A binder at this site has to cover exposed leucine, isoleucine and valine side chains while accommodating the charged and amide groups that lie among them, on a surface made of short helices and loops. The target is a helix-turn-helix transcriptional regulator from Lactobacillaceae, possibly a single domain of it, and the binder is a 115-residue nanobody. Nothing here has been measured: all structures and all effects on binding are computed predictions.

Target sequence: MIVSCIKPKRVNLERIKELREKNNLTKSKMAQLMGFKTTEKYSRRESGEYSFQVDELPVLSEIFHVKIEKFFE

Starting nanobody: QVQLQESGGGLVQAGGSLRLSCAASGSIPDTYLMTWYRQAPGKQREWVATMDSDGTKNYASSVEGRFTLSRDNAKNTVYLQMNSLKPEDTAVYYCNLLQLGRSYWGQGTQVTVSS

Residues are numbered sequentially along each chain, without an antibody numbering scheme. Replacements are always in the binder. Each variant is built from and compared with the working design, the best one so far, which is initially the starting nanobody.

The first variant is T31V/Y32L, in CDR1. Binder T31 hydrogen-bonds to target Q32 and lies against target Q32 and L33, while binder Y32 only grazes target L33. Predicted affinity after T31V/Y32L stands far below that of the working design. No reliable binding geometry emerges, so the loss cannot be traced to a contact or to either replacement.

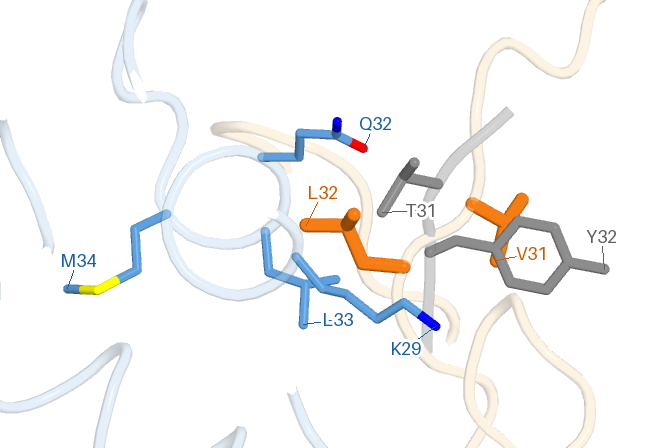
T31V/Y32L laid onto the earlier design's pose near target K29, Q32, L33 and M34, with old side chains gray, new ones orange and target residues blue. Each close-up shows one of several predicted models, with close polar atoms joined by dashes; the text counts only contacts that most of the models share.

T31V/D54E pairs the same valine with a replacement in CDR2, where binder D54 forms a salt bridge with target K29. Under T31V/D54E, the modelled affinity moves upward, and this becomes the working design. V31 gives up the hydrogen bond but rests against target K29, Q32 and L33, and E54 keeps the salt bridge. Valine may suit the nonpolar parts of these side chains, although the credit cannot be divided. Its acceptance here casts suspicion on Y32L in the previous variant.

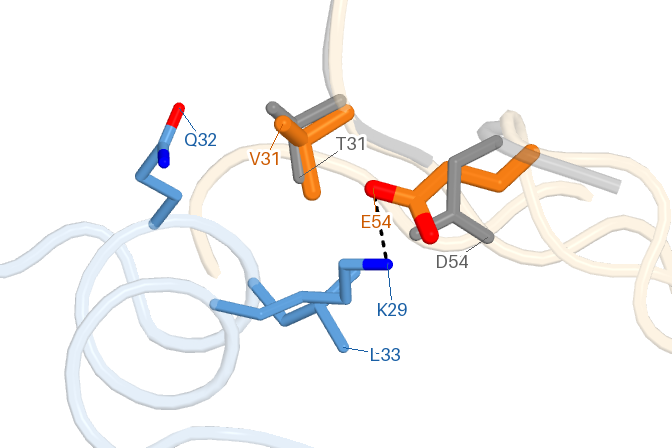
T31V/D54E beside target K29, Q32 and L33.

D52Y/L100N alters CDR2 and CDR3. Binder D52 forms a salt bridge with target K29, and binder L100 touches target G35 and makes a backbone hydrogen bond with target L33. As for D52Y/L100N, the binder is predicted to end up binding better, and both replacements are carried forward. Y52 lies against target N23 and L25 and hydrogen-bonds to target N23 and the backbone of target I63. The N100 backbone pairs with target Q32, and binder N58 gains a hydrogen bond to target N23. This broader footprint plausibly outweighs the lost salt bridge, but neither replacement is isolated.

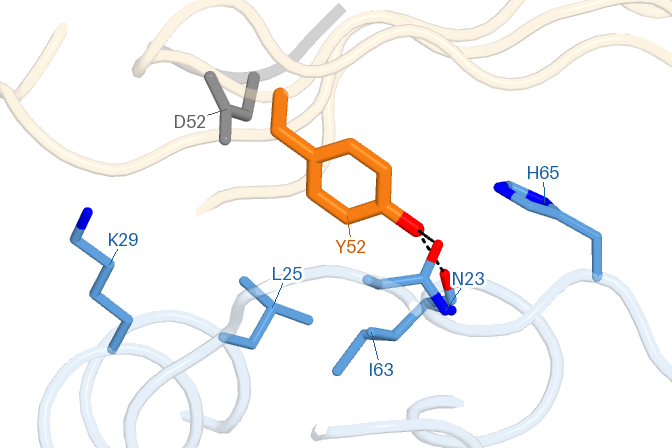
D52Y among target N23, L25, K29, I63 and H65.

L33D/Y52W replaces that tyrosine together with binder L33, a CDR1 residue that sits against target L33 and I63. Expected affinity after L33D/Y52W stands far below that of the working design, and the complex cannot be modelled with confidence. Burying a carboxylate against aliphatic side chains is probably costly, and tryptophan is bulkier than tyrosine and lacks its hydroxyl. Either could be responsible.

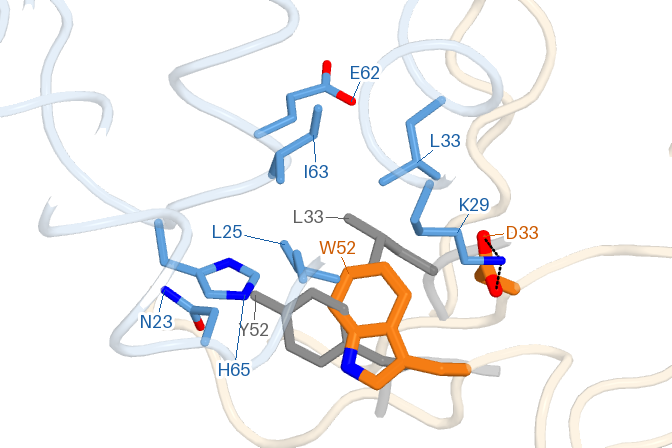
L33D/Y52W with target N23, L25, L33, E62 and I63.

G101M adds a side chain in CDR3, where binder G101 makes only a backbone hydrogen bond with target L33. Under G101M, the computed affinity moves sharply downward. M101 keeps that bond and reaches target M34 and V59. Binder T35 gains contact with target H65 and the N100 backbone bonds to target L33, but binder L98 loses target V59. The contacts do not explain so large a loss, though they suggest that extra nonpolar contact here is not enough.

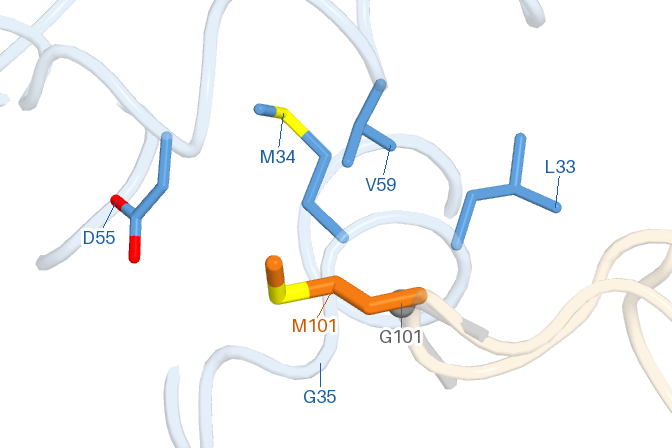
G101M near target L33, M34, D55 and V59.

Y32T shrinks binder Y32, which has only marginal contact with target L33. As for Y32T, the binder is expected to bind about as well as before, and the working design is unchanged. T32 is equally peripheral. Binder T35 gains target H65 and binder T56 hydrogen-bonds to target N24, while binder L33 loses target L33. The ring appears dispensable, so its removal alone is unlikely to explain the T31V/Y32L result.

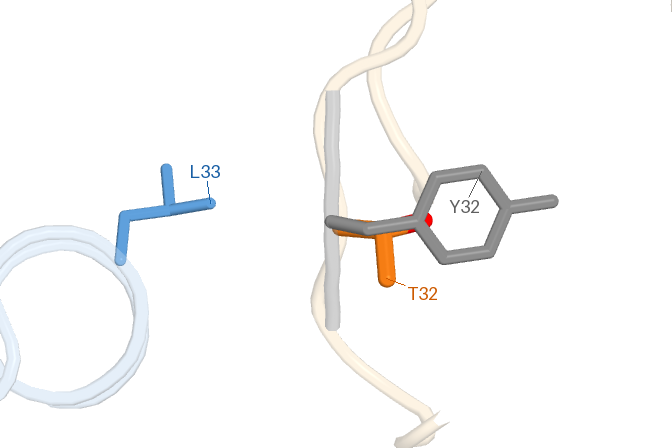
Y32T beside target L33.

N100Q lengthens binder N100, whose backbone hydrogen-bonds with that of target Q32. Predicted affinity after N100Q stands level with that of the working design, which keeps asparagine. The Q100 backbone pairs with both target Q32 and L33. Because these bonds belong to the main chain, either amide side chain can presumably serve.

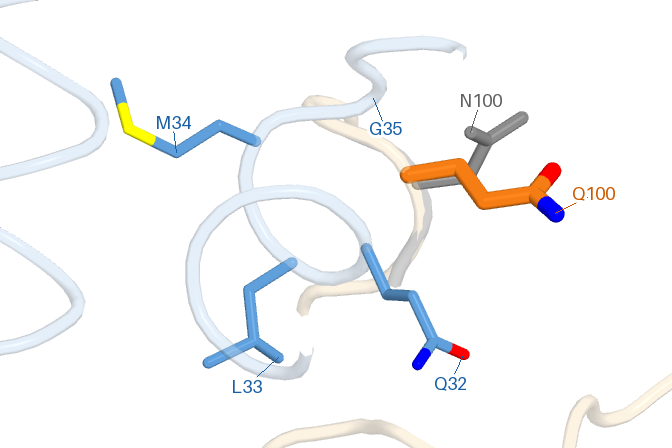
N100Q along target Q32, L33, M34 and G35.

G101T places a β-branched residue at binder G101, again the backbone partner of target L33. Under G101T, the modelled affinity moves far downward. T101 retains the bond and touches target M34 and V59, and binder T35 and T56 gain contacts. However, binder L98 loses target V59 and I63, and binder N100 loses its bond with target Q32. Branching close to the backbone may unsettle the neighbouring CDR3 residues.

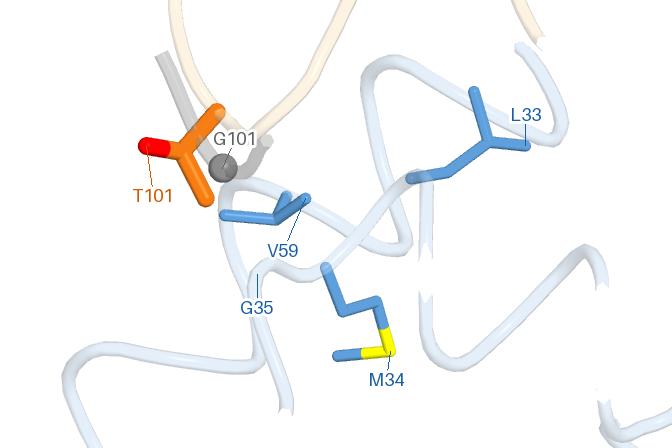
G101T near target L33, M34, G35 and V59.

G101R puts a long, cationic side chain on the same glycine, whose sole contact is the backbone bond with target L33. As for G101R, the binder is predicted to bind better, and this becomes the working design. R101 keeps the bond, lies along target M34 and V59, and forms a salt bridge with target D55 and a hydrogen bond to its backbone. Binder Y52 trades its hydrogen bond to target N23 for contact with target I63, and binder T35 and T56 touch target H65 and N23, respectively. Binder L98 loses target V59, as it does with methionine and threonine, so the likely distinction is that arginine also reaches target D55.

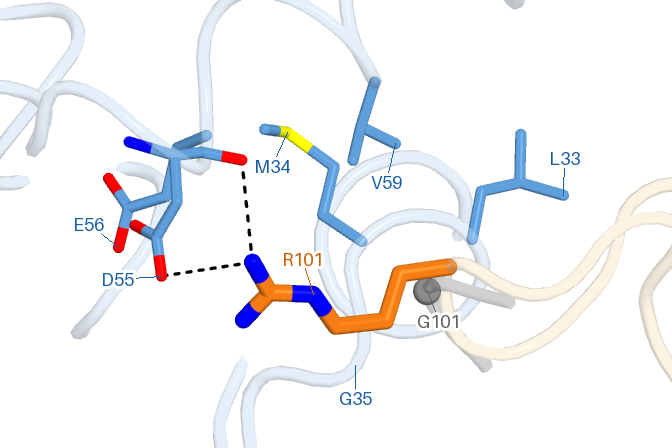
G101R with target L33, M34, D55, E56 and V59.

V31T/Y52T introduces threonine at both positions. Binder V31 rests against target K29, Q32 and L33, and binder Y52 covers target N23, L25 and I63 and hydrogen-bonds to the I63 backbone. Computed affinity after V31T/Y52T stands far below that of the working design. T31 keeps the valine's contacts and regains the hydrogen bond to target Q32, whereas T52 scarcely reaches target N23 and L25. Binder E54 recovers a salt bridge with target K29 that had lapsed, and binder R101 gains one with target E56. These apparently fail to compensate for the missing ring, the likelier source of the loss.

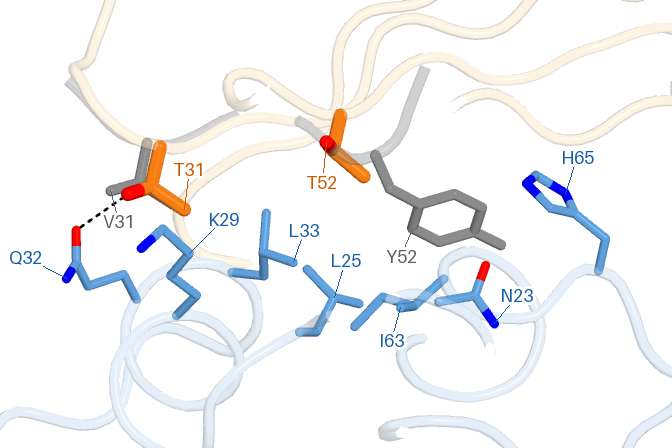
V31T/Y52T with target N23, L25, K29, Q32, L33 and I63.

N100I replaces binder N100, whose backbone now pairs with target Q32 and L33. Under N100I, the expected affinity moves steeply downward, and no dependable bound arrangement is found. The starting leucine supports a backbone bond here, so nonpolar character alone is an unlikely cause. The β-branch of isoleucine may disfavor the loop conformation that this pairing needs.

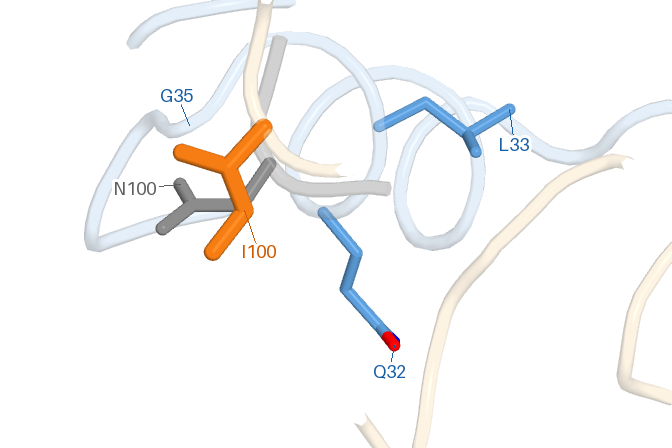
N100I beside target Q32, L33 and G35.

Y52F/N100K removes the hydroxyl of binder Y52, which bonds to the backbone of target I63, and puts a charge on binder N100, the partner of target Q32 and L33. As for Y52F/N100K, the binder is predicted to end up binding far worse. F52 stays against target N23 and L25 but loses target I63 entirely. K100 pairs only with target L33, and binder T56 loses its hydrogen bond to target N24. The hydroxyl may anchor the ring, although lysine could share the blame.

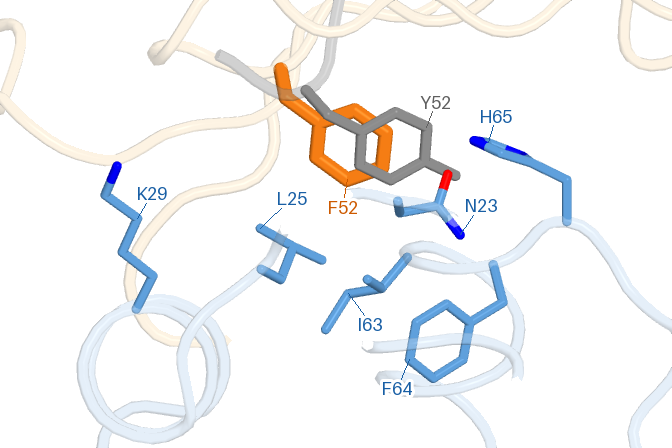
Y52F among target N23, L25, I63, F64 and H65.

G55D replaces binder G55, a CDR2 residue with no persistent target contact. Modelled affinity after G55D stands level with that of the working design, and the replacement is not kept. The aspartate makes no lasting contact either, which probably explains the indifference.

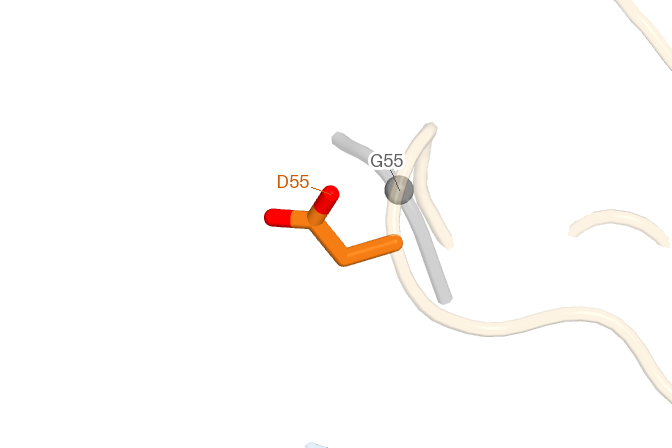
G55D, with no target residue close enough to be drawn.

P29S replaces binder P29 in CDR1, which also lies off the interface. Under P29S, the predicted affinity moves downward. S29 makes no steady contact, yet binder W47 loses its hydrogen bond to target H65, binder L98 loses target E62, and binder Y52 loses side-chain contact with target I63 while regaining its bond to target N23. Proline restricts the backbone and may help position the binding surface indirectly.

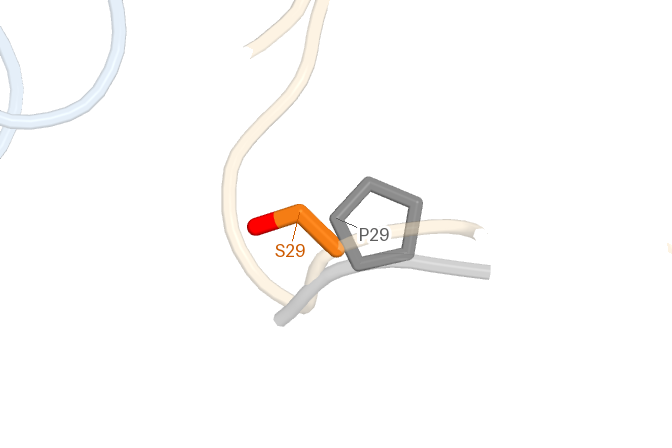
P29S, with no target residue near enough to be shown.

L98F/R101D changes CDR3, where binder L98 lies against target E62 and I63, and binder R101 crosses target M34 and V59 to pair with target D55. As for L98F/R101D, the binder is expected to bind far worse, and its placement on the target becomes uncertain. Aspartate would bring a negative charge toward target D55 and E56, and phenylalanine may crowd the helix, but the effects cannot be separated.

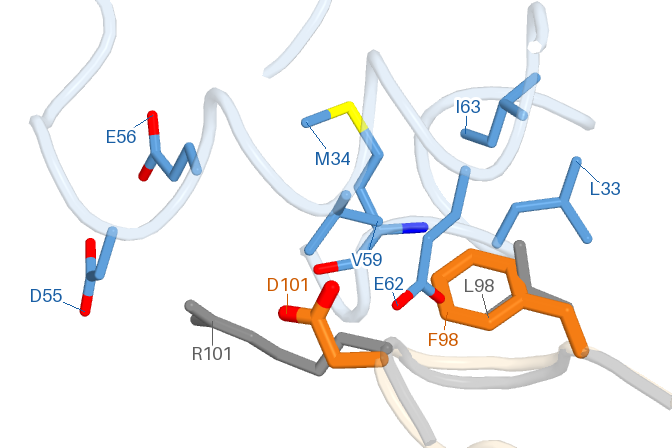
L98F/R101D laid onto the earlier design's pose near target D55, E56, V59, E62 and I63.

Y52E/R101H replaces binder Y52, which covers target N23, L25 and I63, along with binder R101, the salt-bridge partner of target D55. Computed affinity after Y52E/R101H stands far below that of the working design. E52 touches target L25 and joins binder E54 in pairing with target K29, but binder T56 and N58 lose their hold on target N23 and N24. H101 keeps the backbone bond and touches target M34 and V59 without reaching target D55. Salt bridges to target K29 seem a poor exchange for these losses.

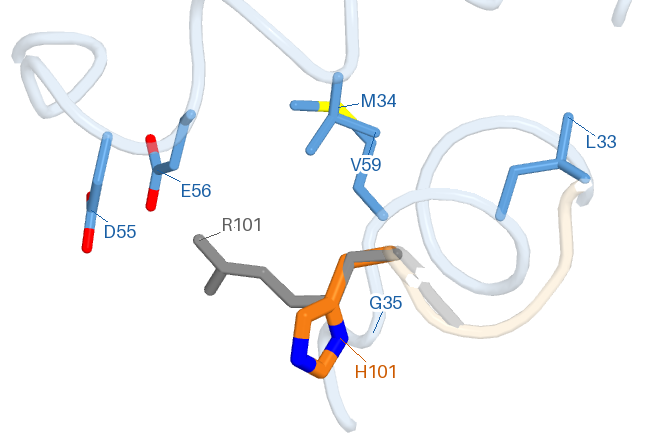
R101H near target L33, M34, D55, E56 and V59.

Y32D/Y52M replaces binder Y32, which brushes target L33, and binder Y52, which is seated against target N23, L25 and I63. Under Y32D/Y52M, the modelled affinity moves far downward, with no trustworthy complex to inspect. Methionine offers neither ring nor hydroxyl, though the new charge at binder position 32 may also contribute.

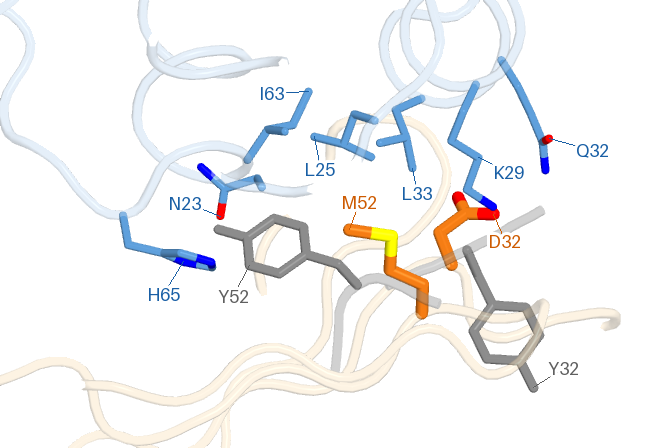
Y32D/Y52M with target N23, L25, Q32, L33 and I63.

Y52P/N100G alters the same seated tyrosine and binder N100, the backbone partner of target Q32 and L33. As for Y52P/N100G, the binder is predicted to bind far worse, and no convincing binding mode results. Proline could distort CDR2 as well as removing the aromatic ring, and glycine could loosen CDR3. Neither explanation is tested alone.

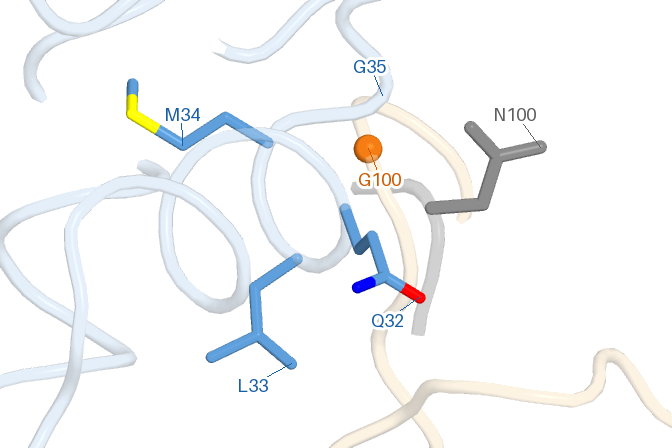
N100G beside target Q32, L33, M34 and G35.

L98I moves the branch point of binder L98, which contacts target E62 and I63. Expected affinity after L98I stands far below that of the working design. I98 retains only target E62. Binder Y52 also loses side-chain contact with target I63, and binder W47 and T56 lose hydrogen bonds to target H65 and N24, respectively, while binder E54 gains contact with target K29. The isomers are similarly hydrophobic, so shape is the likely cause.

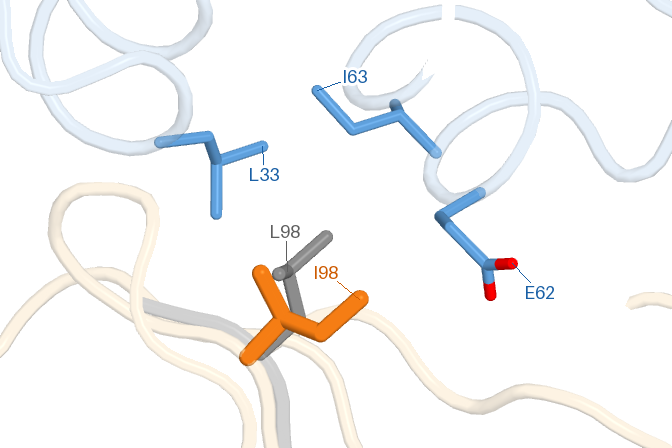
L98I near target L33, E62 and I63.

The best design overall carries T31V/D52Y/D54E/L100N/G101R. It is predicted to bind far better than the starting nanobody, and its interface is modelled with confidence.

Final nanobody: QVQLQESGGGLVQAGGSLRLSCAASGSIPDVYLMTWYRQAPGKQREWVATMYSEGTKNYASSVEGRFTLSRDNAKNTVYLQMNSLKPEDTAVYYCNLLQNRRSYWGQGTQVTVSS

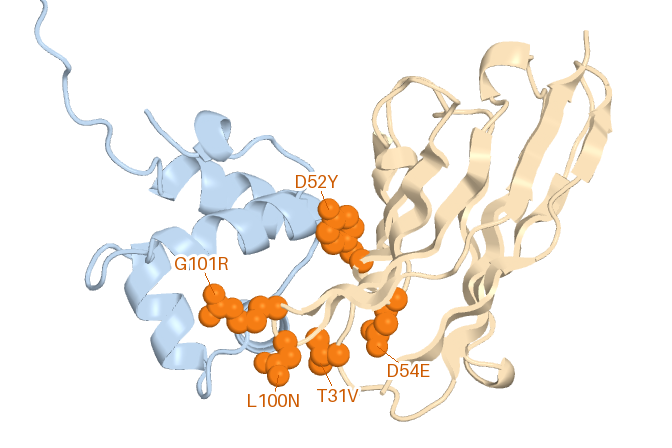
The whole final complex, with the target pale blue, the binder pale orange and the side chains that differ from the start as orange spheres.

The predictions favor a binder that covers target L33 and I63 with well-fitted aliphatic side chains: leucine at binder positions 33 and 98, with valine at 31 alongside. At binder position 52 they favor tyrosine, which lies over target N23 and L25 and bonds to the backbone of target I63, although every alternative is tested alongside another replacement. At binder position 101 they favor arginine, long enough to cross target M34 and V59 and charged to meet target D55. Binder position 100 suits asparagine or glutamine, with its backbone paired to target Q32 and L33. Binder T35, W47 and T50 surround target H65, and binder T56 and N58 supply polar partners for target N24 and N23.

The predictions disfavor β-branched replacements at binder positions 98, 100 and 101, side chains at 101 that fail to engage target D55, and serine in place of binder P29. With less certainty, they argue against a charge at binder position 33 and against giving up Y52 for a salt bridge to target K29, a pairing absent from the final interface. Threonine at binder position 32 and aspartate at 55 are tolerated but bring no predicted gain.